The target was a DUF3310 domain-containing protein from Nocardiaceae.

Target sequence: MTDLNPHADPGSDPAAEWRVPAPTDNVNHPAHYNSDRFGIECIAIGRHLIGTAFNAWKYTFRHAEKNGAEDLRKALVYLDWAAEDRVPAILDGHRVAAWTLYDQHIAPRLDAVDPVYRALGFILASDWSAARNSIRTRLDELAAAAVVTQ

Starting minibinder: SLSKAEVRKELRKLFIENLELMDKMDKVEDELDESEDEEDEELKEEEDELFDEMEEVYKKMKKLAKENGLDNEALAILMFEFMDEIIAAQNQ

The predicted pose of the binder on its target:
């Protein structure tokens, strides 16, 4: 019982009792947002995240193309909820897939984009405090810029 | 009381509802980006209402799970399964 591979161990699957046959209904509605910044769709990595982490991911990922500061504030709400859940952002069987795409598409571009996007890696690492700090820093910068341009 | 299969079905329904709300928000936010008036109050209010609705759907999901003895880790695993099922259905 000292096997430390919980991601492959069926005995560490707390959802086992809740599984039923896959539904046959057709649901046509995942987020298909693509960002030219990284050359990858938001959902490509987001599908590997728990729901609250996925929402934090989405709002951070697309904020510059959408509502900027307002999206970052929404991301903070979801980061607080993810931290309260006390589970990793990436669960069994998804870690390699998510980090492979991150390392291929996002990590190599981080030096060429605003430091706020480092929150994306912190979300994948379940480092909620570092993700929050990166986003808060950017929000403070945006607020300071707005005062100067009034 | 609901069986485990019925609870899972209801949780999946709520998960899908949240995804649909997110798509509606994306469309409203696209309209805001294209608006000649960047401070369109009607669109901003619609966005706020959709965000509040997403928060309420999430709270319903957590409440249903808690009432049926499903802990946060089990719920998270189920939400991964829901997303995989939805994406697989789109590739048919």
């Amino acid at each position: 019982m000292t096997d430390l591979n919980p991601h492959a161990d069926p005995g560490s699957d707390p959802a086992a009792e809740w599984r039923v046959p896959a539904p046959t209904d057709n649901v046509n509605h995942p987020a298909h947002y693509n960002s030219d910044r990284f050359g990858i769709e938001c959902i490509a990595i987001g599908r590997h995240l728990i729901g609250t982490a996925f929402n934090a991911w989405k709002y951070t990922f697309r904020h510059a193309e959408k509502n900027g500061a307002e999206d970052l504030r929404k991301a903070l709400v979801y980061l607080d909820w993810a931290a309260e859940d006390r589970v990793p952002a990436i669960l069994d069987g998804h870690r390699v897939a998510a980090w492979t795409l991150y390392d291929q598409h996002i990590a190599p571009r981080l030096d060429a984009v605003d430091p706020v996007y480092r929150a994306l890696g912190f979300i994948l690492a379940s480092d909620w405090s570092a993700a929050r700090n990166s986003i808060r820093t950017r929000l403070d910068e945006l607020a300071a810029a707005a005062v100067v341009t009034q | 009381s609901l069986s485990k299969a019925e609870v899972r079905k209801e949780l999946r329904k709520l998960f899908i509802e949240n995804l649909e709300l997110m798509d509606k928000m994306d469309k409203v936010e696209d309209e805001l980006d294209e608006s000649e008036d960047e401070e369109d109050e009607e669109l901003k209010e619609e966005e706020d209402e959709l965000f509040d609705e997403m928060e309420e759907v999430y709270k319903k999901m957590k409440k249903l799970a808690k009432e049926n003895g499903l802990d946060n880790e089990a719920l998270a695993i189920l939400m991964f399964e829901f997303m995989d099922e939805i994406i697989a259905a789109q590739n048919q």

Every structure and every change in binding that follows was predicted by computation, not measured.

## Mutant 1: D33Q

For binding to the target, D33Q was predicted to be beneficial. The starting design had no reliable pose, so we had no old contacts to compare. In the binder's first helix, Gln33 hydrogen-bonded to the backbone of target Glu65 and rested against Lys66. Removing a negative charge near that glutamate may have helped. This became the baseline.

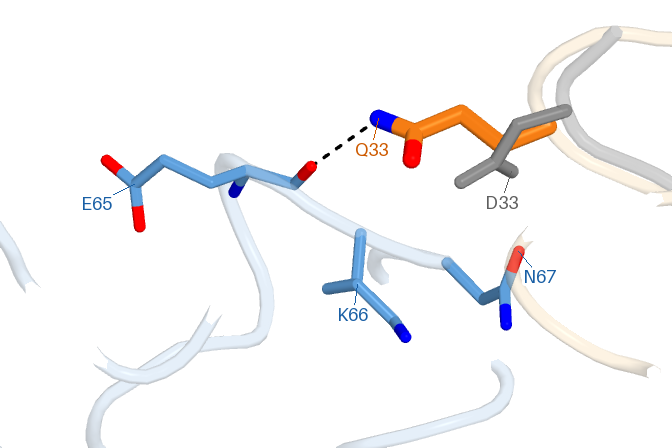
D33Q beside target Glu65, Lys66 and Asn67, with the old side chain overlaid in gray, the new one in orange and target residues in blue. Throughout, dashed lines are the polar contacts of just the one model drawn; the text goes by what most predictions agree on, which may be fewer bonds.

## Mutant 2: D30E

With D30E, predicted binding went down sharply. Asp30, in the same helix, had hydrogen-bonded to target His32 and formed a salt bridge with Lys66. Glutamate kept the charge and added just one carbon, yet the mutant could not be placed with confidence. Reach apparently mattered here, and Asp30 stayed.

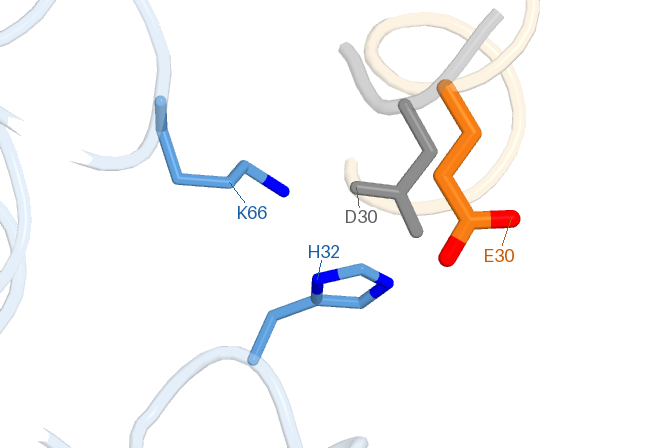
D30E laid onto the earlier pose, near target His32 and Lys66.

## Mutant 3: E55L

Carrying E55L, the binder was probably no different in affinity from the baseline. In the second helix, Glu55 had rested on target Trp81, and leucine reached Val77 as well. That suited a hydrophobic patch, but binder Asp26 and Phe80 lost contacts, perhaps offsetting the gain. The baseline stood.

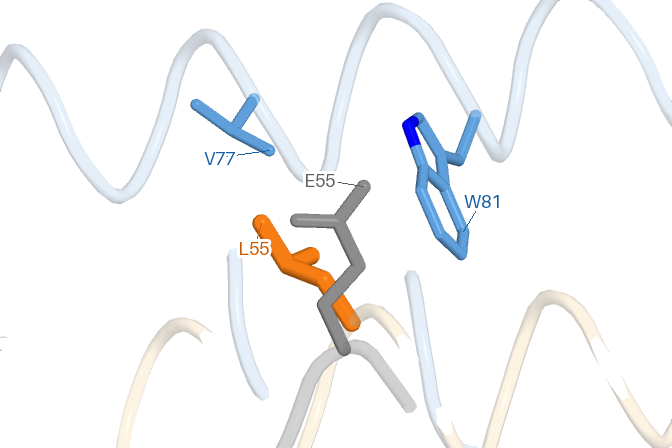
E55L with target Val77 and Trp81.

## Mutant 4: M22E

For predicted binding, M22E was highly beneficial. Met22, in the first helix, had leaned on target Phe54 and Lys58, whereas glutamate hydrogen-bonded to Asn55. Binder Arg12 and Glu29 also gained hydrogen bonds, while Met25 left target Lys74. An acid plausibly suited this polar, lysine-bearing spot better than methionine did. The replacement was kept.

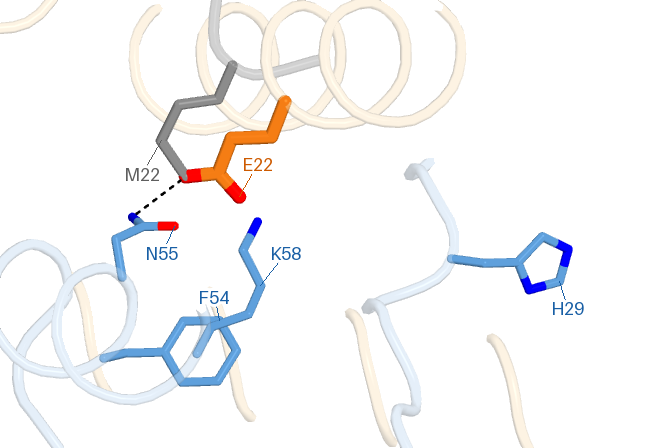
M22E among target His29, Phe54, Asn55 and Lys58.

## Mutant 5: M54Q, E55L, M83R

With M54Q, E55L and M83R together, predicted binding went up. In the second helix, Met54 had only grazed target Tyr78, and glutamine hydrogen-bonded to it. Leu55 extended its position's contact from Trp81 to Val77 and Tyr78. In the third helix, Met83 had lacked a lasting partner, but arginine hydrogen-bonded to the backbone of target Leu49 and lay against Phe54.

The pose shifted, giving binder Glu22 and Asp26 salt bridges to target Lys58 and Arg62, while binder Arg8 and Arg12 lost contacts. E55L alone had been neutral on an earlier baseline, but we could not divide the credit here. All three were carried forward.

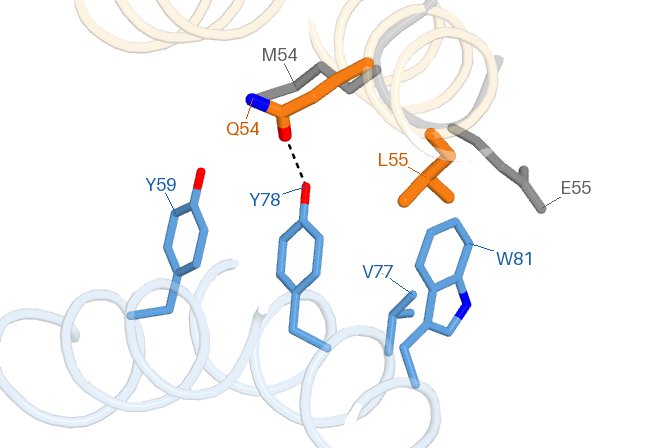
E55L and M54Q near target Tyr59, Val77, Tyr78 and Trp81, with the old binder overlaid on the new pose.

## Mutant 6: Q90W

Carrying Q90W, the design was probably a much weaker binder than the baseline. Gln90, late in the third helix, had no stable contact. Tryptophan hydrogen-bonded to the backbone of target Val27 and pressed against Asn28, His29 and Pro30. Meanwhile, binder Leu55, Asn72 and Ala76 lost their holds on target Trp81, Asp85 and Gly51. Accommodating the large ring may have disturbed the rest of the interface, and it was dropped.

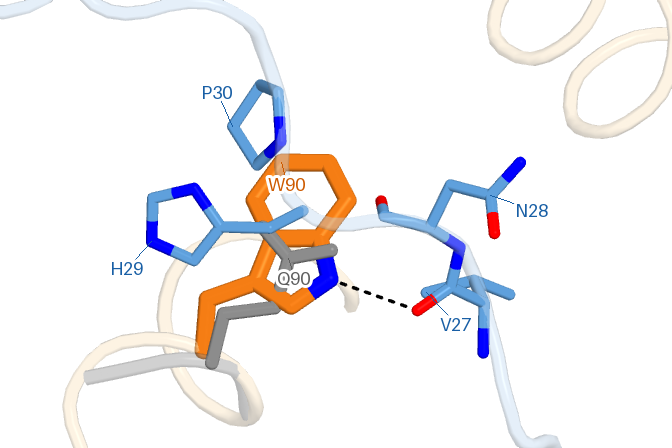
Q90W beside target Val27, Asn28, His29 and Pro30, with the old binder overlaid on the new pose.

## Mutant 7: E39D, F51M, R83M

For binding, E39D, F51M and R83M together were predicted to be harmful. Binder position 39 had no regular partner before or after, and Met51 touched target Lys74, Val77 and Tyr78, just as phenylalanine had. Met83 gave up arginine's contacts with target Leu49 and Phe54. The pose also moved, and binder Glu29 traded its salt bridge with Lys74 for one with Lys58. Losing arginine was a plausible cause, though not an isolated one. None was kept.

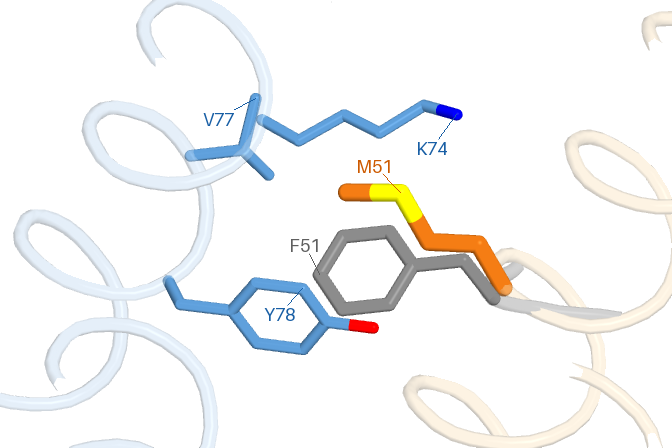
F51M against target Lys74, Val77 and Tyr78, with the old binder overlaid on the new pose.

## Mutant 8: E47D, E73L, F80R

With E47D, E73L and F80R, computed binding rose. Asp47, in the second helix, preserved glutamate's hydrogen bond to target Asn67 and salt bridge with Lys74. In the third helix, Glu73 had rested on target Pro88, while leucine only brushed that region.

Phe80 had contacted target Ile50, Leu91 and His94. Arginine lay along His48, Leu49, Ile50 and His94, and hydrogen-bonded to His94. Its long chain and polar tip offered a possible explanation, although the gain belonged to the group. This became the baseline.

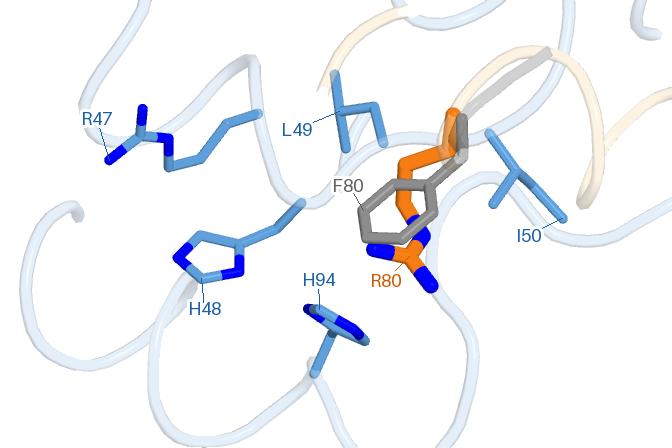
F80R near target Arg47, His48, Leu49, Ile50 and His94, with the old binder overlaid on the new pose.

## Mutant 9: D26E

Carrying D26E, the binder probably bound about as well as the baseline. Asp26, in the first helix, had hydrogen bonds to target Tyr33 and Lys66 and a salt bridge with Arg62. Glutamate merely skimmed Pro30, Arg62 and Lys66. The contacts did not explain why that cost so little. Asp26 remained.

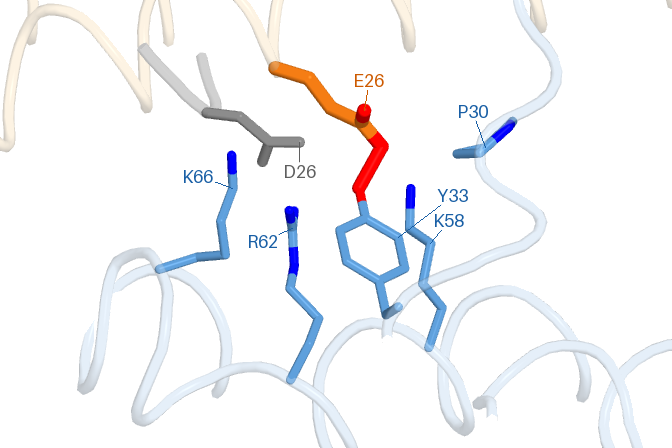
D26E among target Pro30, Tyr33, Lys58, Arg62 and Lys66.

## Mutant 10: D48E

For predicted binding, D48E was inconsequential. Asp48, in the second helix, had sat near the like charge of target Glu70. Glutamate avoided that encounter but found no partner, and binder Arg80 lost its hydrogen bond to His94. The baseline was unchanged.

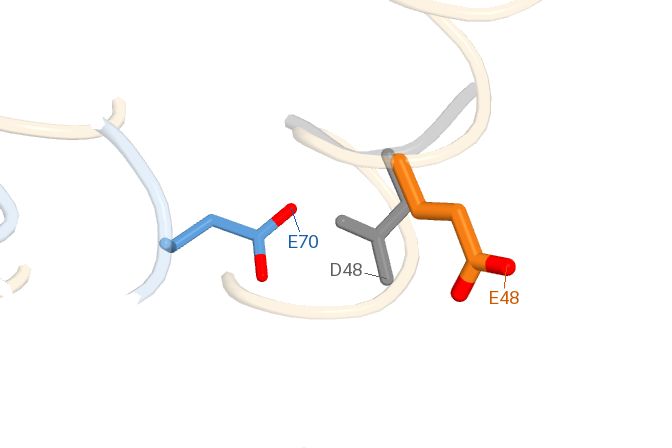
D48E near target Glu70.

## Mutant 11: Y58L, L70V, Q90A

With Y58L, L70V and Q90A, predicted binding stayed put. In the second helix, Tyr58 had hydrogen-bonded to target Asn55 and packed against Tyr78 and Trp81; leucine kept only Trp81. Binder loop position 70 stayed out of contact, and Ala90 lost the touch on target Val27 that glutamine had by then acquired. New contacts from the first helix may have compensated. None was adopted.

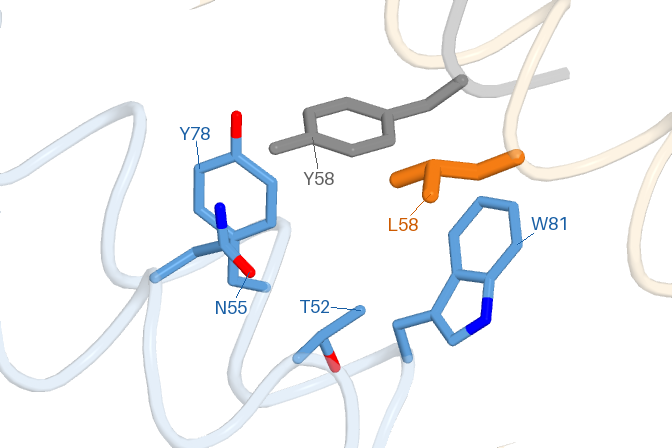
Y58L with target Thr52, Asn55, Tyr78 and Trp81.

## Mutant 12: V7I, L70I, R83M

Carrying V7I, L70I and R83M, the design was probably a weaker binder than the baseline. Binder positions 7 and 70 had no persistent contacts either way. Met83 still touched target Phe54 but could not supply arginine's hydrogen bond to Leu49, and binder Leu55, Ala76 and Arg80 lost contacts too. Both mutants containing R83M had now declined, which suggested, without proving, that arginine mattered. The baseline held.

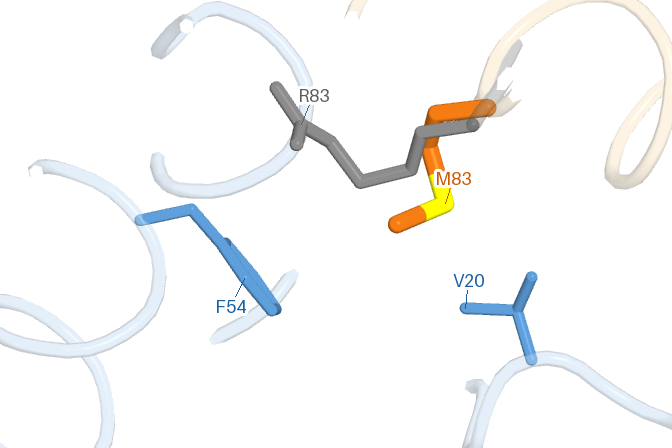
R83M near target Val20 and Phe54, with the old binder overlaid on the new pose.

## Mutant 13: Q54F, E81Y, Q92K

For binding, Q54F, E81Y and Q92K were predicted to be harmful as a set. Phe54 in the binder touched target Tyr78 but lacked glutamine's hydrogen bond, and binder Leu55 and Tyr58 came off that tyrosine. In the third helix, Tyr81 reached target Asp13, Ala15 and Arg19, where glutamate had no partner. The binder's last residue remained unengaged. Disruption around Tyr78 may have outweighed the new contacts, and the set was discarded.

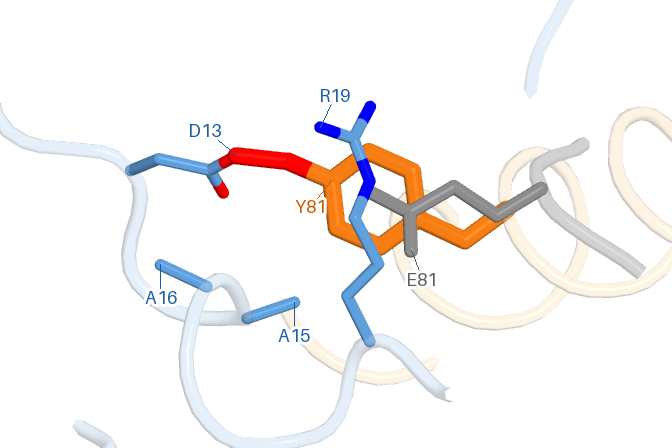
E81Y beside target Asp13, Ala15, Ala16 and Arg19.

## Mutant 14: L78Q

With L78Q, predicted binding fell. Neither side chain at this third-helix position steadily touched the target, so direct contacts offered no explanation. The pose shifted, however: binder Glu29 swapped target Arg62 for Lys66, and Leu55 left Trp81. Leucine may have supported the binder's own packing, and it stayed.

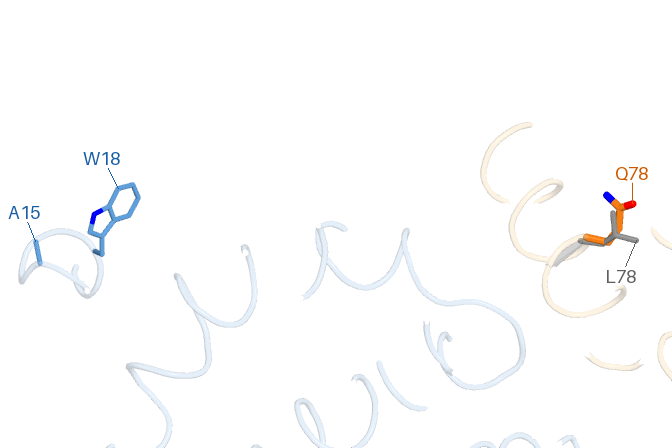
L78Q with target Ala15 and Trp18.

## Mutant 15: Q90K

Carrying Q90K, the binder probably matched the baseline in affinity. Lysine gave up glutamine's contact with target Val27, which seemed dispensable. That fitted the idea that tryptophan's bulk had been the trouble here. Gln90 was retained.

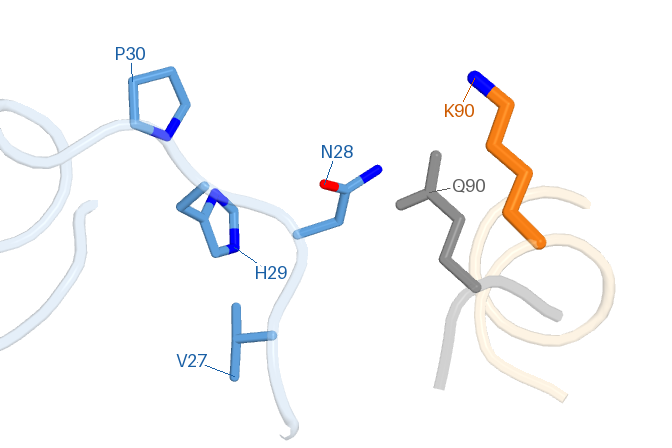
Q90K near target Val27, Asn28, His29 and Pro30.

## Mutant 16: R80L

For modelled binding, R80L was harmful. Leucine still touched target His48 and His94, but lost Leu49, Ile50 and the hydrogen bond to His94. That bond had also vanished in the neutral D48E mutant, so arginine's reach along the loop may have mattered more. Arg80 stayed.

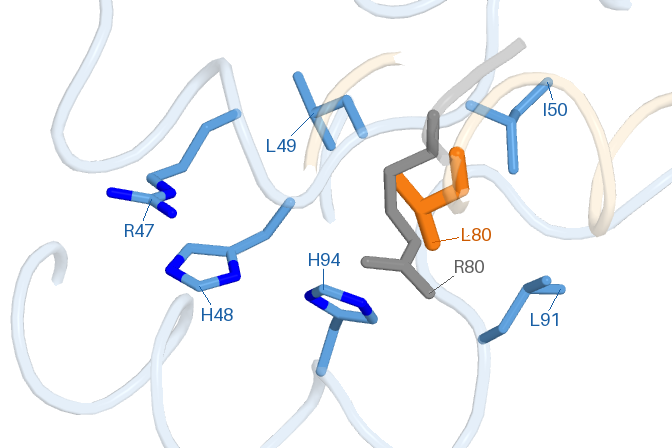
R80L among target Arg47, His48, Leu49, Ile50, Leu91 and His94.

## Mutant 17: Q33M

With Q33M, predicted binding held steady. Methionine rested on target Lys66 without glutamine's hydrogen bonds to the backbone of Glu65 and Lys66. The original gain over aspartate may therefore have come from a longer, uncharged side chain. Gln33 remained.

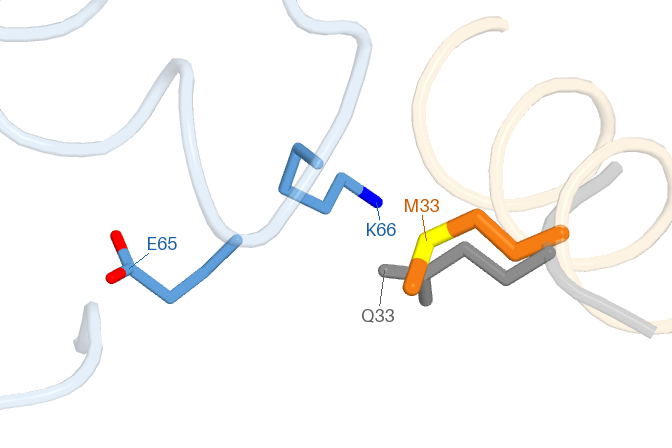
Q33M beside target Glu65 and Lys66.

## Mutant 18: E20Q

Carrying E20Q, the design was probably no different a binder from the baseline. Neither residue at this first-helix position engaged the target consistently, so its charge seemed unimportant. The replacement was not kept.

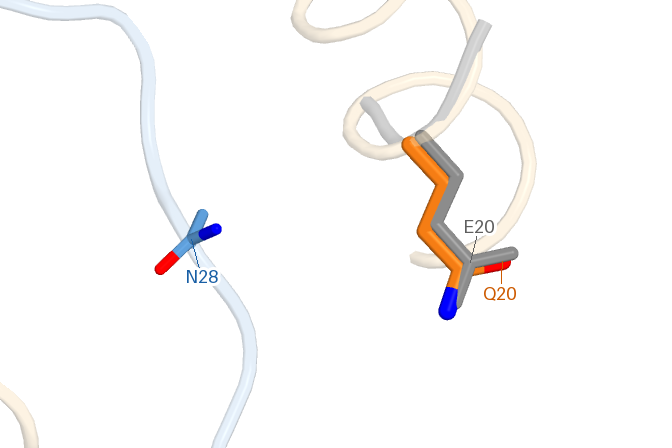
E20Q near target Asn28.

## What the predictions favored

The best design was mutant 8, combining M22E, D33Q, E47D, M54Q, E55L, E73L, F80R and M83R. It had a confident modelled interface and far better predicted binding than the start.

Final sequence: SLSKAEVRKELRKLFIENLELEDKMDKVEDELQESEDEEDEELKEEDDELFDEQLEVYKKMKKLAKENGLDNLALAILMREFRDEIIAAQNQ

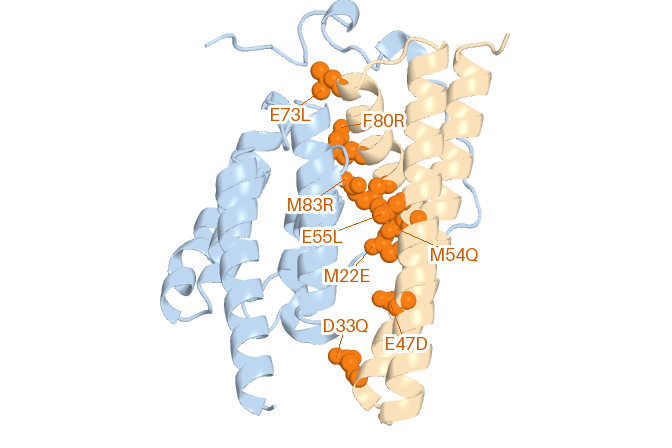
The final complex, with the target in pale blue, the binder in pale orange and side chains that differ from the start as orange spheres.

The predictions favored acids facing the target's basic Lys58, Arg62, Lys66 and Lys74, supplied by binder positions 22, 26, 29, 30 and 47. Glutamate at 22 and the shorter aspartate at 30 had the clearest support, while position 33 did well with a longer, neutral side chain.

Against target Val77, Tyr78 and Trp81, the favored design placed hydrophobic side chains at 51, 55 and 58, with Gln54 hydrogen-bonding to Tyr78, though these choices were less firmly established. Along the target's His48 to Gly51 stretch, it used Ala76 for a close backbone approach and long, hydrogen-bonding arginines at 80 and, less certainly, 83.

The changes to avoid, by these predictions, were lengthening Asp30, swapping Arg80 for leucine, putting a bulky ring at 90, and making Leu78 polar, even though it had no steady hold on the target.